# Designing a minibinder against a DUF6978 family protein

How can a helical binder cover a surface that mixes greasy side chains with histidines and charged groups? It must shield the nonpolar parts while supplying partners for polar groups that lose contact with water. The target here is a DUF6978 family protein from Desemzia, possibly a single domain of it, and the binder has 68 residues.

Target sequence: MELLLTDVEAHDLIKLLKNIVKKHRKIITYPTNGIILVKSFSDDQRKFELMYFLTETKKTFQFLDKTTNLTLLRINLNNGFHKNANGERIRGNRINIFSEEEFILKNDGHTHTKSYPLPYRSITNTTDVFVILQNILEYANIQNKEMIQLTVQDGFDI

Starting binder: MSDEELLRFAYGDEIGSLAELAPAARDPLVREALRQIVEDAPGFSREEVRAYLRFYIERVRERLRERR

Backbone model:
């Protein structure tokens, strides 16, 4: 694939003032997934998706630019790892952030993020869906948080 | 993993749409998702991995339909 963003452009996209496009209501019964639609306030009203895939013990969140379909950031809450191009293994709860250098060095045609352990900046090291979601919304400058209503239905282990 | 192997794993008996699904299975978004879940696989059950991959494949299929 051709990488259609620079690091500067990806950073700017993460920081744009954004809104959630429509109400997102979900009762979480593990495993579950969902897509929250987001757009910028900018003149082009650039579109994004906040995607999630959740199991009882493992959480994945991914913030995607819809124009390029490139990952701006991805959070993995699990005991796996990612090997960065520099050989460093980032094990456990981690954030992956868009990186031109990672795309060039990995040279596999799809990897374009570098991993960092949590906590990272304002993103705390947590497995709480609501806390991490709040951290992501703040990190990506997404307003109108009340548009999201998630309810975790504690499992009836029947 | 080839796109055929990925699709057989993710869809099993629903493989009758393999040709329809192949463009999505090749997409970089699905390939990045596959790499991620392979790194996380010791922590995911087989059914969870399958559901995860289906989620990404279906997302890409939806994107491809929007371009038409």
């Amino acid at each position: 694939m051709e990488l259609l963003l620079t690091d500067v452009e990806a950073h700017d996209l993460i920081k744009l003032l954004k809104n959630i496009v429509k109400k997102h209501r979900k009762i979480i019964t593990y495993p579950t997934n969902g897509i929250i639609l987001v757009k910028s306030f900018s003149d082009d009203q650039r579109k994004f998706e906040l995607m999630y895939f959740l199991t009882e013990t493992k959480k994945t969140f991914q913030f995607l630019d819809k124009t390029t379909n490139l990952t701006l950031l991805r959070i993995n809450l699990n005991n796996g790892f990612h090997k960065n191009a520099n050989g460093e293994r980032i094990r456990g709860n981690r954030i992956n952030i868009f990186s031109e250098e990672e795309f060039i060095l990995k040279n596999d045609g799809h990897t374009h993020t570098k991993s960092y352990p949590l906590p990272y900046r304002s993103i705390t090291n947590t497995t709480d869906v609501f806390v991490i979601l709040q951290n992501i919304l703040e990190y990506a400058n997404i307003q109108n948080k009340e548009m999201i209503q998630l309810t975790v239905q504690d499992g009836f282990d029947i | 993993m080839s796109d055929e192997e990925l699709l057989r794993f993710a869809y099993g008996d629903e493989i009758g749409s393999l040709a329809e699904l192949a463009p999505a299975a090749r997409d970089p978004l699905v390939r990045e998702a596959l790499r991620q879940i392979v790194e996380d696989a010791p922590g995911f059950s087989r059914e969870e991995v399958r559901a995860y991959l289906r989620f990404y494949i279906e997302r890409v299929r939806e994107r491809l339909r929007e371009r038409r």

All structures and effects are computed by a predictive model, not measured. Each mutant is built from and compared with the baseline, the best design so far.

## Mutant 1

Do Glu39→Trp and Asp40→Asn together improve predicted binding?

Prediction: No, they make it far worse.

In the binder's third helix, Glu39 hydrogen-bonds to target His82, while Asp40 hydrogen-bonds to target Asn78 and forms a salt bridge with Arg94. The mutant cannot be placed reliably. Removing both negative charges and adding bulk probably suits this polar patch badly, though neither replacement is isolated.

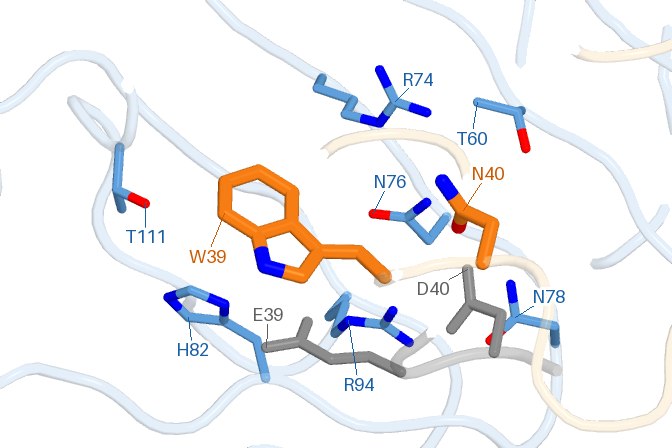
Glu39→Trp and Asp40→Asn overlaid on the baseline pose near target His82, Asn78 and Arg94, with old side chains gray, new ones orange and target residues blue. Only one of the repeated predictions is pictured each time, with dashes for its possible hydrogen bonds; the text follows the consensus of the predictions, so the two can differ.

## Mutant 2

Does the Arg35→Tyr mutant gain or lose predicted affinity?

Prediction: It loses affinity.

Arg35, in the third helix, hydrogen-bonds to target His82 and Thr111 and rests against His110. Tyrosine keeps only the His110 contact, and binder Glu32 and Asp40 lose hydrogen bonds too. A rigid ring seems a poor substitute for arginine's flexible reach.

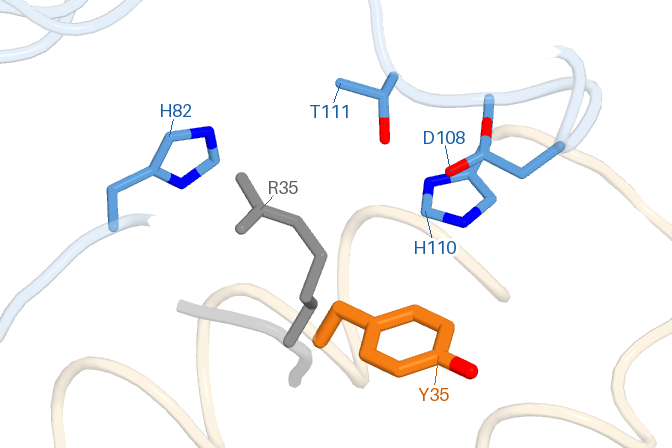
Arg35→Tyr beside target His82, His110 and Thr111.

## Mutant 3

With Phe44→Val, is the target predicted to be held more firmly than by the baseline?

Prediction: No, less firmly.

From the loop between the third and fourth helices, Phe44 lies against target Phe53, Thr55 and Lys58. The shorter valine reaches only Lys58, and binder Tyr52 loses its hydrogen bond to target Arg74. New contacts elsewhere, including a salt bridge from binder Glu32 to Arg74, apparently cannot repay these losses.

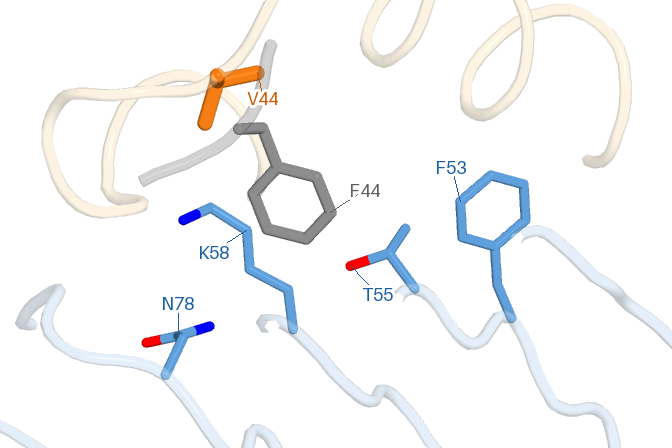
Phe44→Val beside target Phe53, Thr55 and Lys58.

## Mutant 4

Would Leu29→Phe make modelled binding worse or better?

Prediction: Neither; it stays about the same.

Leu29, in the third helix, has no consistent contact with the target, and phenylalanine merely grazes target Asn69. The ring probably buries too little surface to matter. The baseline keeps leucine.

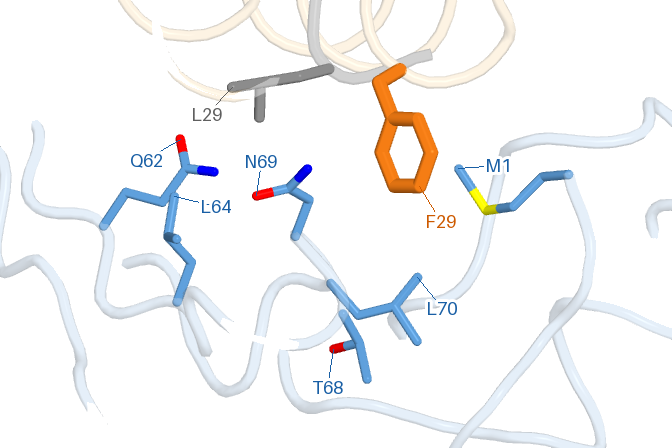
Leu29→Phe near target Leu64 and Asn69.

## Mutant 5

Is predicted binding diminished in the Phe55→Leu mutant?

Prediction: Yes, greatly diminished.

Phe55, in the fourth helix, nestles against target Asn33, Ile35, Met51 and Phe53. With leucine, no dependable bound arrangement emerges. Since leucine is also hydrophobic, this patch probably needs the size or flat shape of the ring.

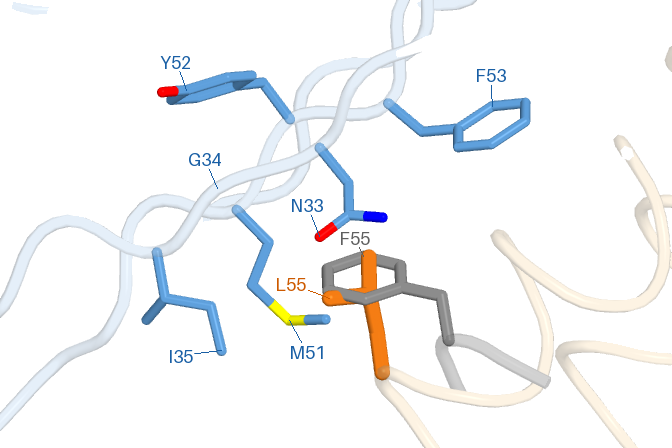
Phe55→Leu among target Asn33, Ile35, Met51 and Phe53.

## Mutant 6

How does Glu32→Phe with Phe44→Val look for predicted binding?

Prediction: Very poor; binding deteriorates sharply.

Glu32, in the third helix, hydrogen-bonds to target His110, which phenylalanine cannot do, and Val44 again shortens the loop's reach. The complex becomes uncertain. Val44 alone costs less, suggesting that Phe32 adds to the damage.

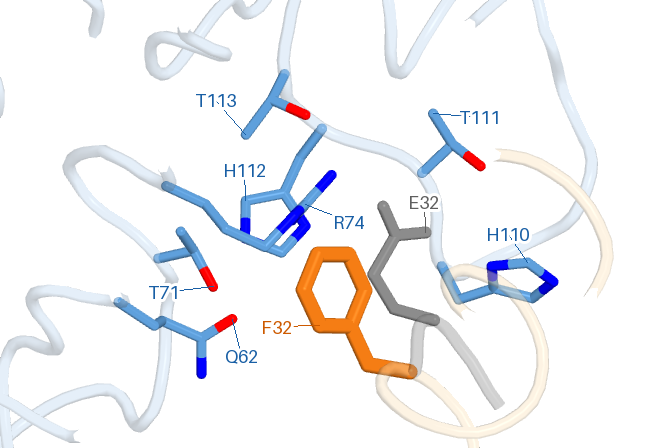
Glu32→Phe near target Arg74, His110 and His112.

## Mutant 7

Do Arg31→Glu and Glu32→Gln improve predicted binding?

Prediction: No, they make it much worse.

Both original binder residues lean on target His110. One replacement reverses a charge and the other removes one, leaving no trustworthy placement. The local charge pattern may matter, but the two effects cannot be separated.

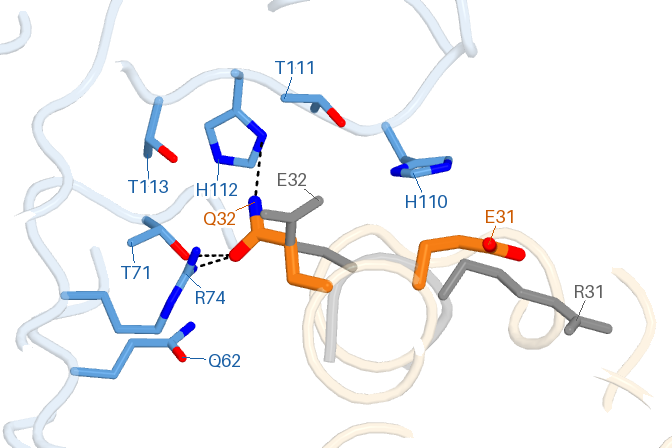
Arg31→Glu and Glu32→Gln near target His110 and His112.

## Mutant 8

Does pairing Leu29→Ala with Tyr52→Phe gain or lose predicted affinity?

Prediction: It loses a great deal.

Binder Tyr52, in the fourth helix, touches target Phe53 and hydrogen-bonds to Arg74, whereas Leu29 makes no lasting target contact. The mutant's position is unresolved. Losing the tyrosine hydroxyl is a plausible cause, although alanine might also weaken the binder's own packing.

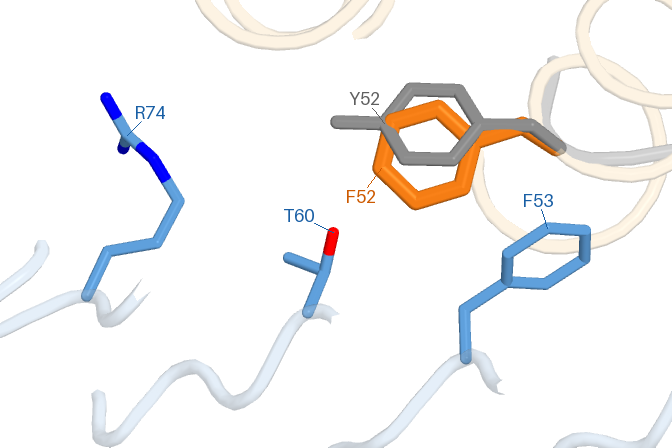
Tyr52→Phe beside target Phe53, Thr60 and Arg74.

## Mutant 9

With Glu14→Leu and Arg31→Lys, is the target predicted to be held more firmly?

Prediction: Yes, more firmly.

Position 14, in the second helix, has no regular target contact before or after. Lys31 preserves arginine's charge and its contact with target His110. Elsewhere, binder Glu48 gains contact with target Pro31, while binder Arg35 loses its hydrogen bond to target Thr111. These shifts do not clearly explain the gain, and neither replacement can claim it alone. Both enter the baseline.

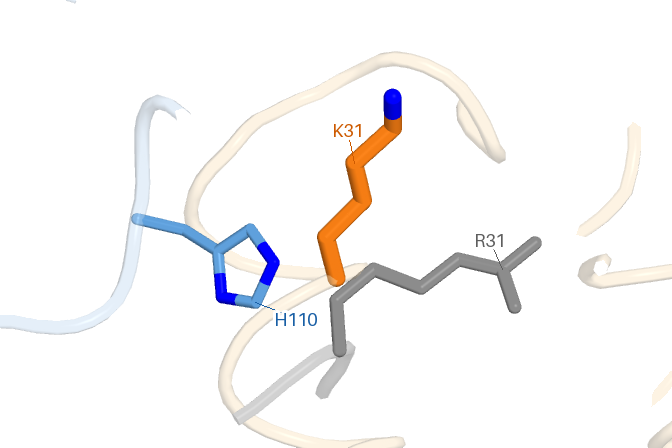
Arg31→Lys beside target His110.

## Mutant 10

Would Glu39→Leu make modelled binding worse or better?

Prediction: Far worse.

In the new baseline, Glu39 both hydrogen-bonds to target His82 and forms a salt bridge with Arg94. Leucine can do neither, and the mutant has no convincing docked position. This single replacement points to a need for the carboxylate.

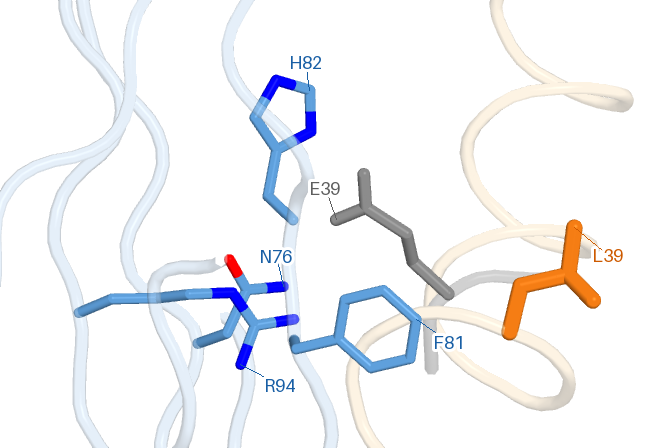
Glu39→Leu overlaid on the baseline pose near target His82 and Arg94.

## Mutant 11

Is predicted binding diminished in the Tyr56→Trp mutant?

Prediction: No, it is essentially unchanged.

Tyr56, in the fourth helix, touches target Met51 and hydrogen-bonds to Gln62 and Arg74. Tryptophan gives up those bonds but spreads across target Met51, Phe53, Thr60 and Gln62. Binder Arg35 regains its bond to target Thr111, while binder Arg59 loses its salt bridge to target Glu49. The changes may roughly cancel, and the baseline keeps tyrosine.

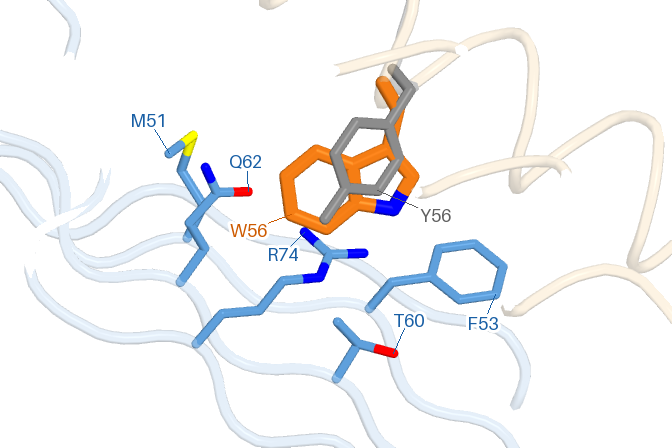
Tyr56→Trp among target Met51, Phe53, Thr60, Gln62 and Arg74.

## Mutant 12

How does Glu39→Lys with Arg59→Gln look for predicted binding?

Prediction: Very poor; binding falls steeply.

Lysine puts a positive charge where Glu39 pairs with target Arg94. In the fourth helix, glutamine removes the charge that Arg59 offers target Glu49. No reliable complex results. Both losses could contribute, though mutant 10 suggests that losing Glu39 is enough.

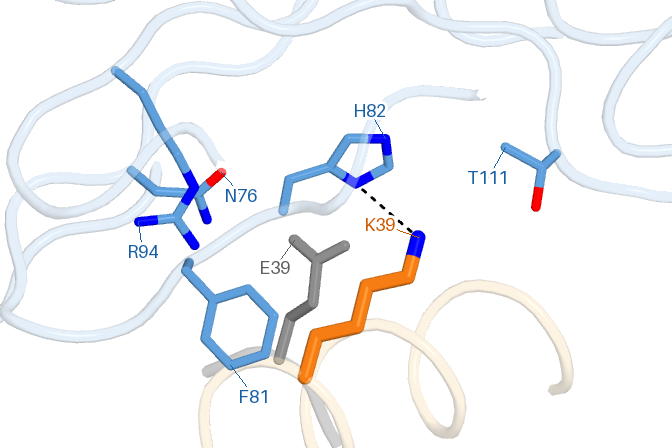
Glu39→Lys near target His82 and Arg94.

## Mutant 13

Do Glu48→Ala and Glu66→Ser improve predicted binding?

Prediction: No, they make it far worse.

At opposite ends of the fourth helix, Glu48 rests against target Pro31 and Thr55, and Glu66 forms a salt bridge with target Lys66. With both shortened and uncharged, the binder's placement is doubtful. Lost packing, lost charge or both could be responsible.

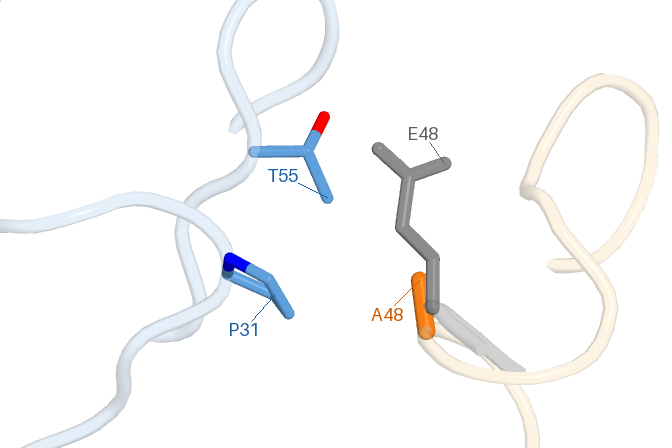
Glu48→Ala beside target Pro31 and Thr55.

## Mutant 14

Does the Glu66→Lys mutant gain or lose predicted affinity?

Prediction: Neither; affinity is about the same.

The salt bridge to target Lys66 gives way to neighbouring positive charges, while binder Arg35 recovers its hydrogen bond to target Thr111. Water may screen the charges at this helix end. That tolerance casts suspicion on Ala48 in mutant 13, although Ser66 is never tested alone. The baseline keeps glutamate.

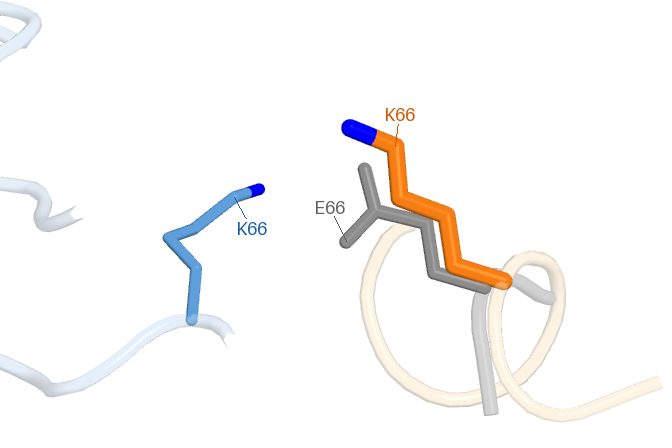
Binder Glu66→Lys beside target Lys66.

## Mutant 15

With Lys31→Arg and Glu39→His, is the target predicted to be held more firmly?

Prediction: No, much less firmly.

His39 touches target Phe81 but loses glutamate's links to His82 and Arg94. Arg31 drifts off target His110, and binder Arg35 loses its bond to target His82. Since the starting design accommodates Arg31, the missing carboxylate is the likelier cause.

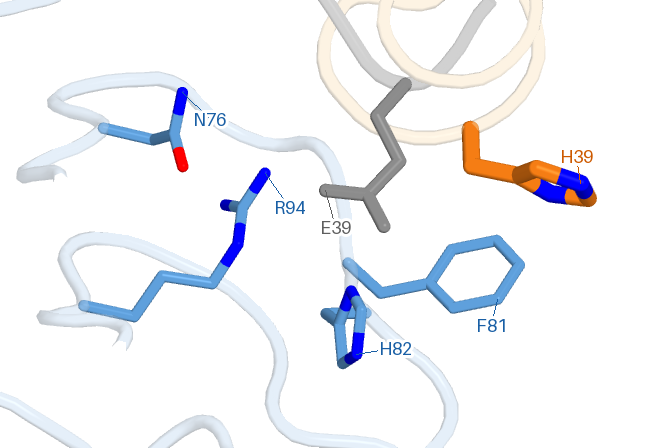
Glu39→His near target Phe81, His82 and Arg94.

## Mutant 16

Would Tyr56→Met make modelled binding worse or better?

Prediction: Better.

Methionine keeps the contact with target Met51 and gives up the hydrogen bonds to Gln62 and Arg74. Binder Arg63 leaves target Met51 and gains a salt bridge with Glu49. As tryptophan also suggests, tyrosine's hydrogen bonds seem dispensable, and a slender, flexible side chain may let its neighbours settle more favorably. Met56 enters the baseline.

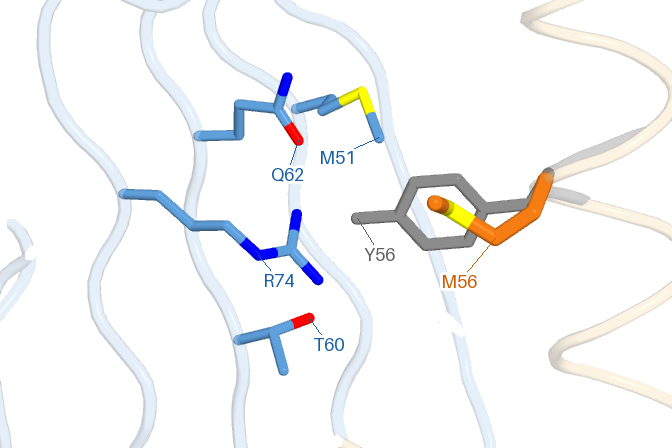
Tyr56→Met near target Met51, Gln62 and Arg74.

## The resulting design

Mutant 16 is the best design overall. It carries Glu14→Leu, Arg31→Lys and Tyr56→Met, and is predicted to bind better than the starting design, with a confidently modelled interface.

Final binder: MSDEELLRFAYGDLIGSLAELAPAARDPLVKEALRQIVEDAPGFSREEVRAYLRFMIERVRERLRERR

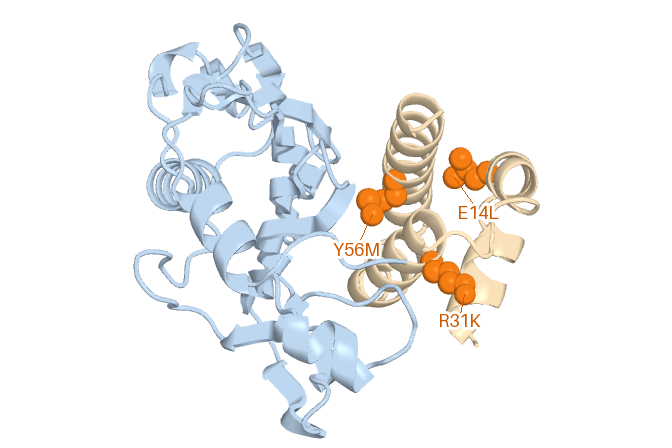
The final complex, with the target pale blue, the binder pale orange and side chains that differ from the start as orange spheres.

## What this target wants

The predictions favor aromatic rings at binder positions 55 and 44: Phe55 over target Ile35, Met51 and Phe53, and Phe44 against target Phe53, Thr55 and Lys58. Smaller hydrophobic replacements fare worse at both. Beside target Met51, position 56 does best with methionine among the residues tried.

On the polar side, they favor binder Glu39 facing target His82 and Arg94, and arginine over tyrosine at position 35, near target His110 and Thr111. Binder Glu32, Asp40, Glu48, Tyr52 and Arg59 are worth keeping, though the evidence comes only from paired replacements. Leu14 and Lys31 are likewise supported only as a pair.

Avoid shrinking the phenylalanines or removing the negative charge at position 39. Extra bulk at position 29 and charge reversal at position 66 are tolerated but bring no predicted gain.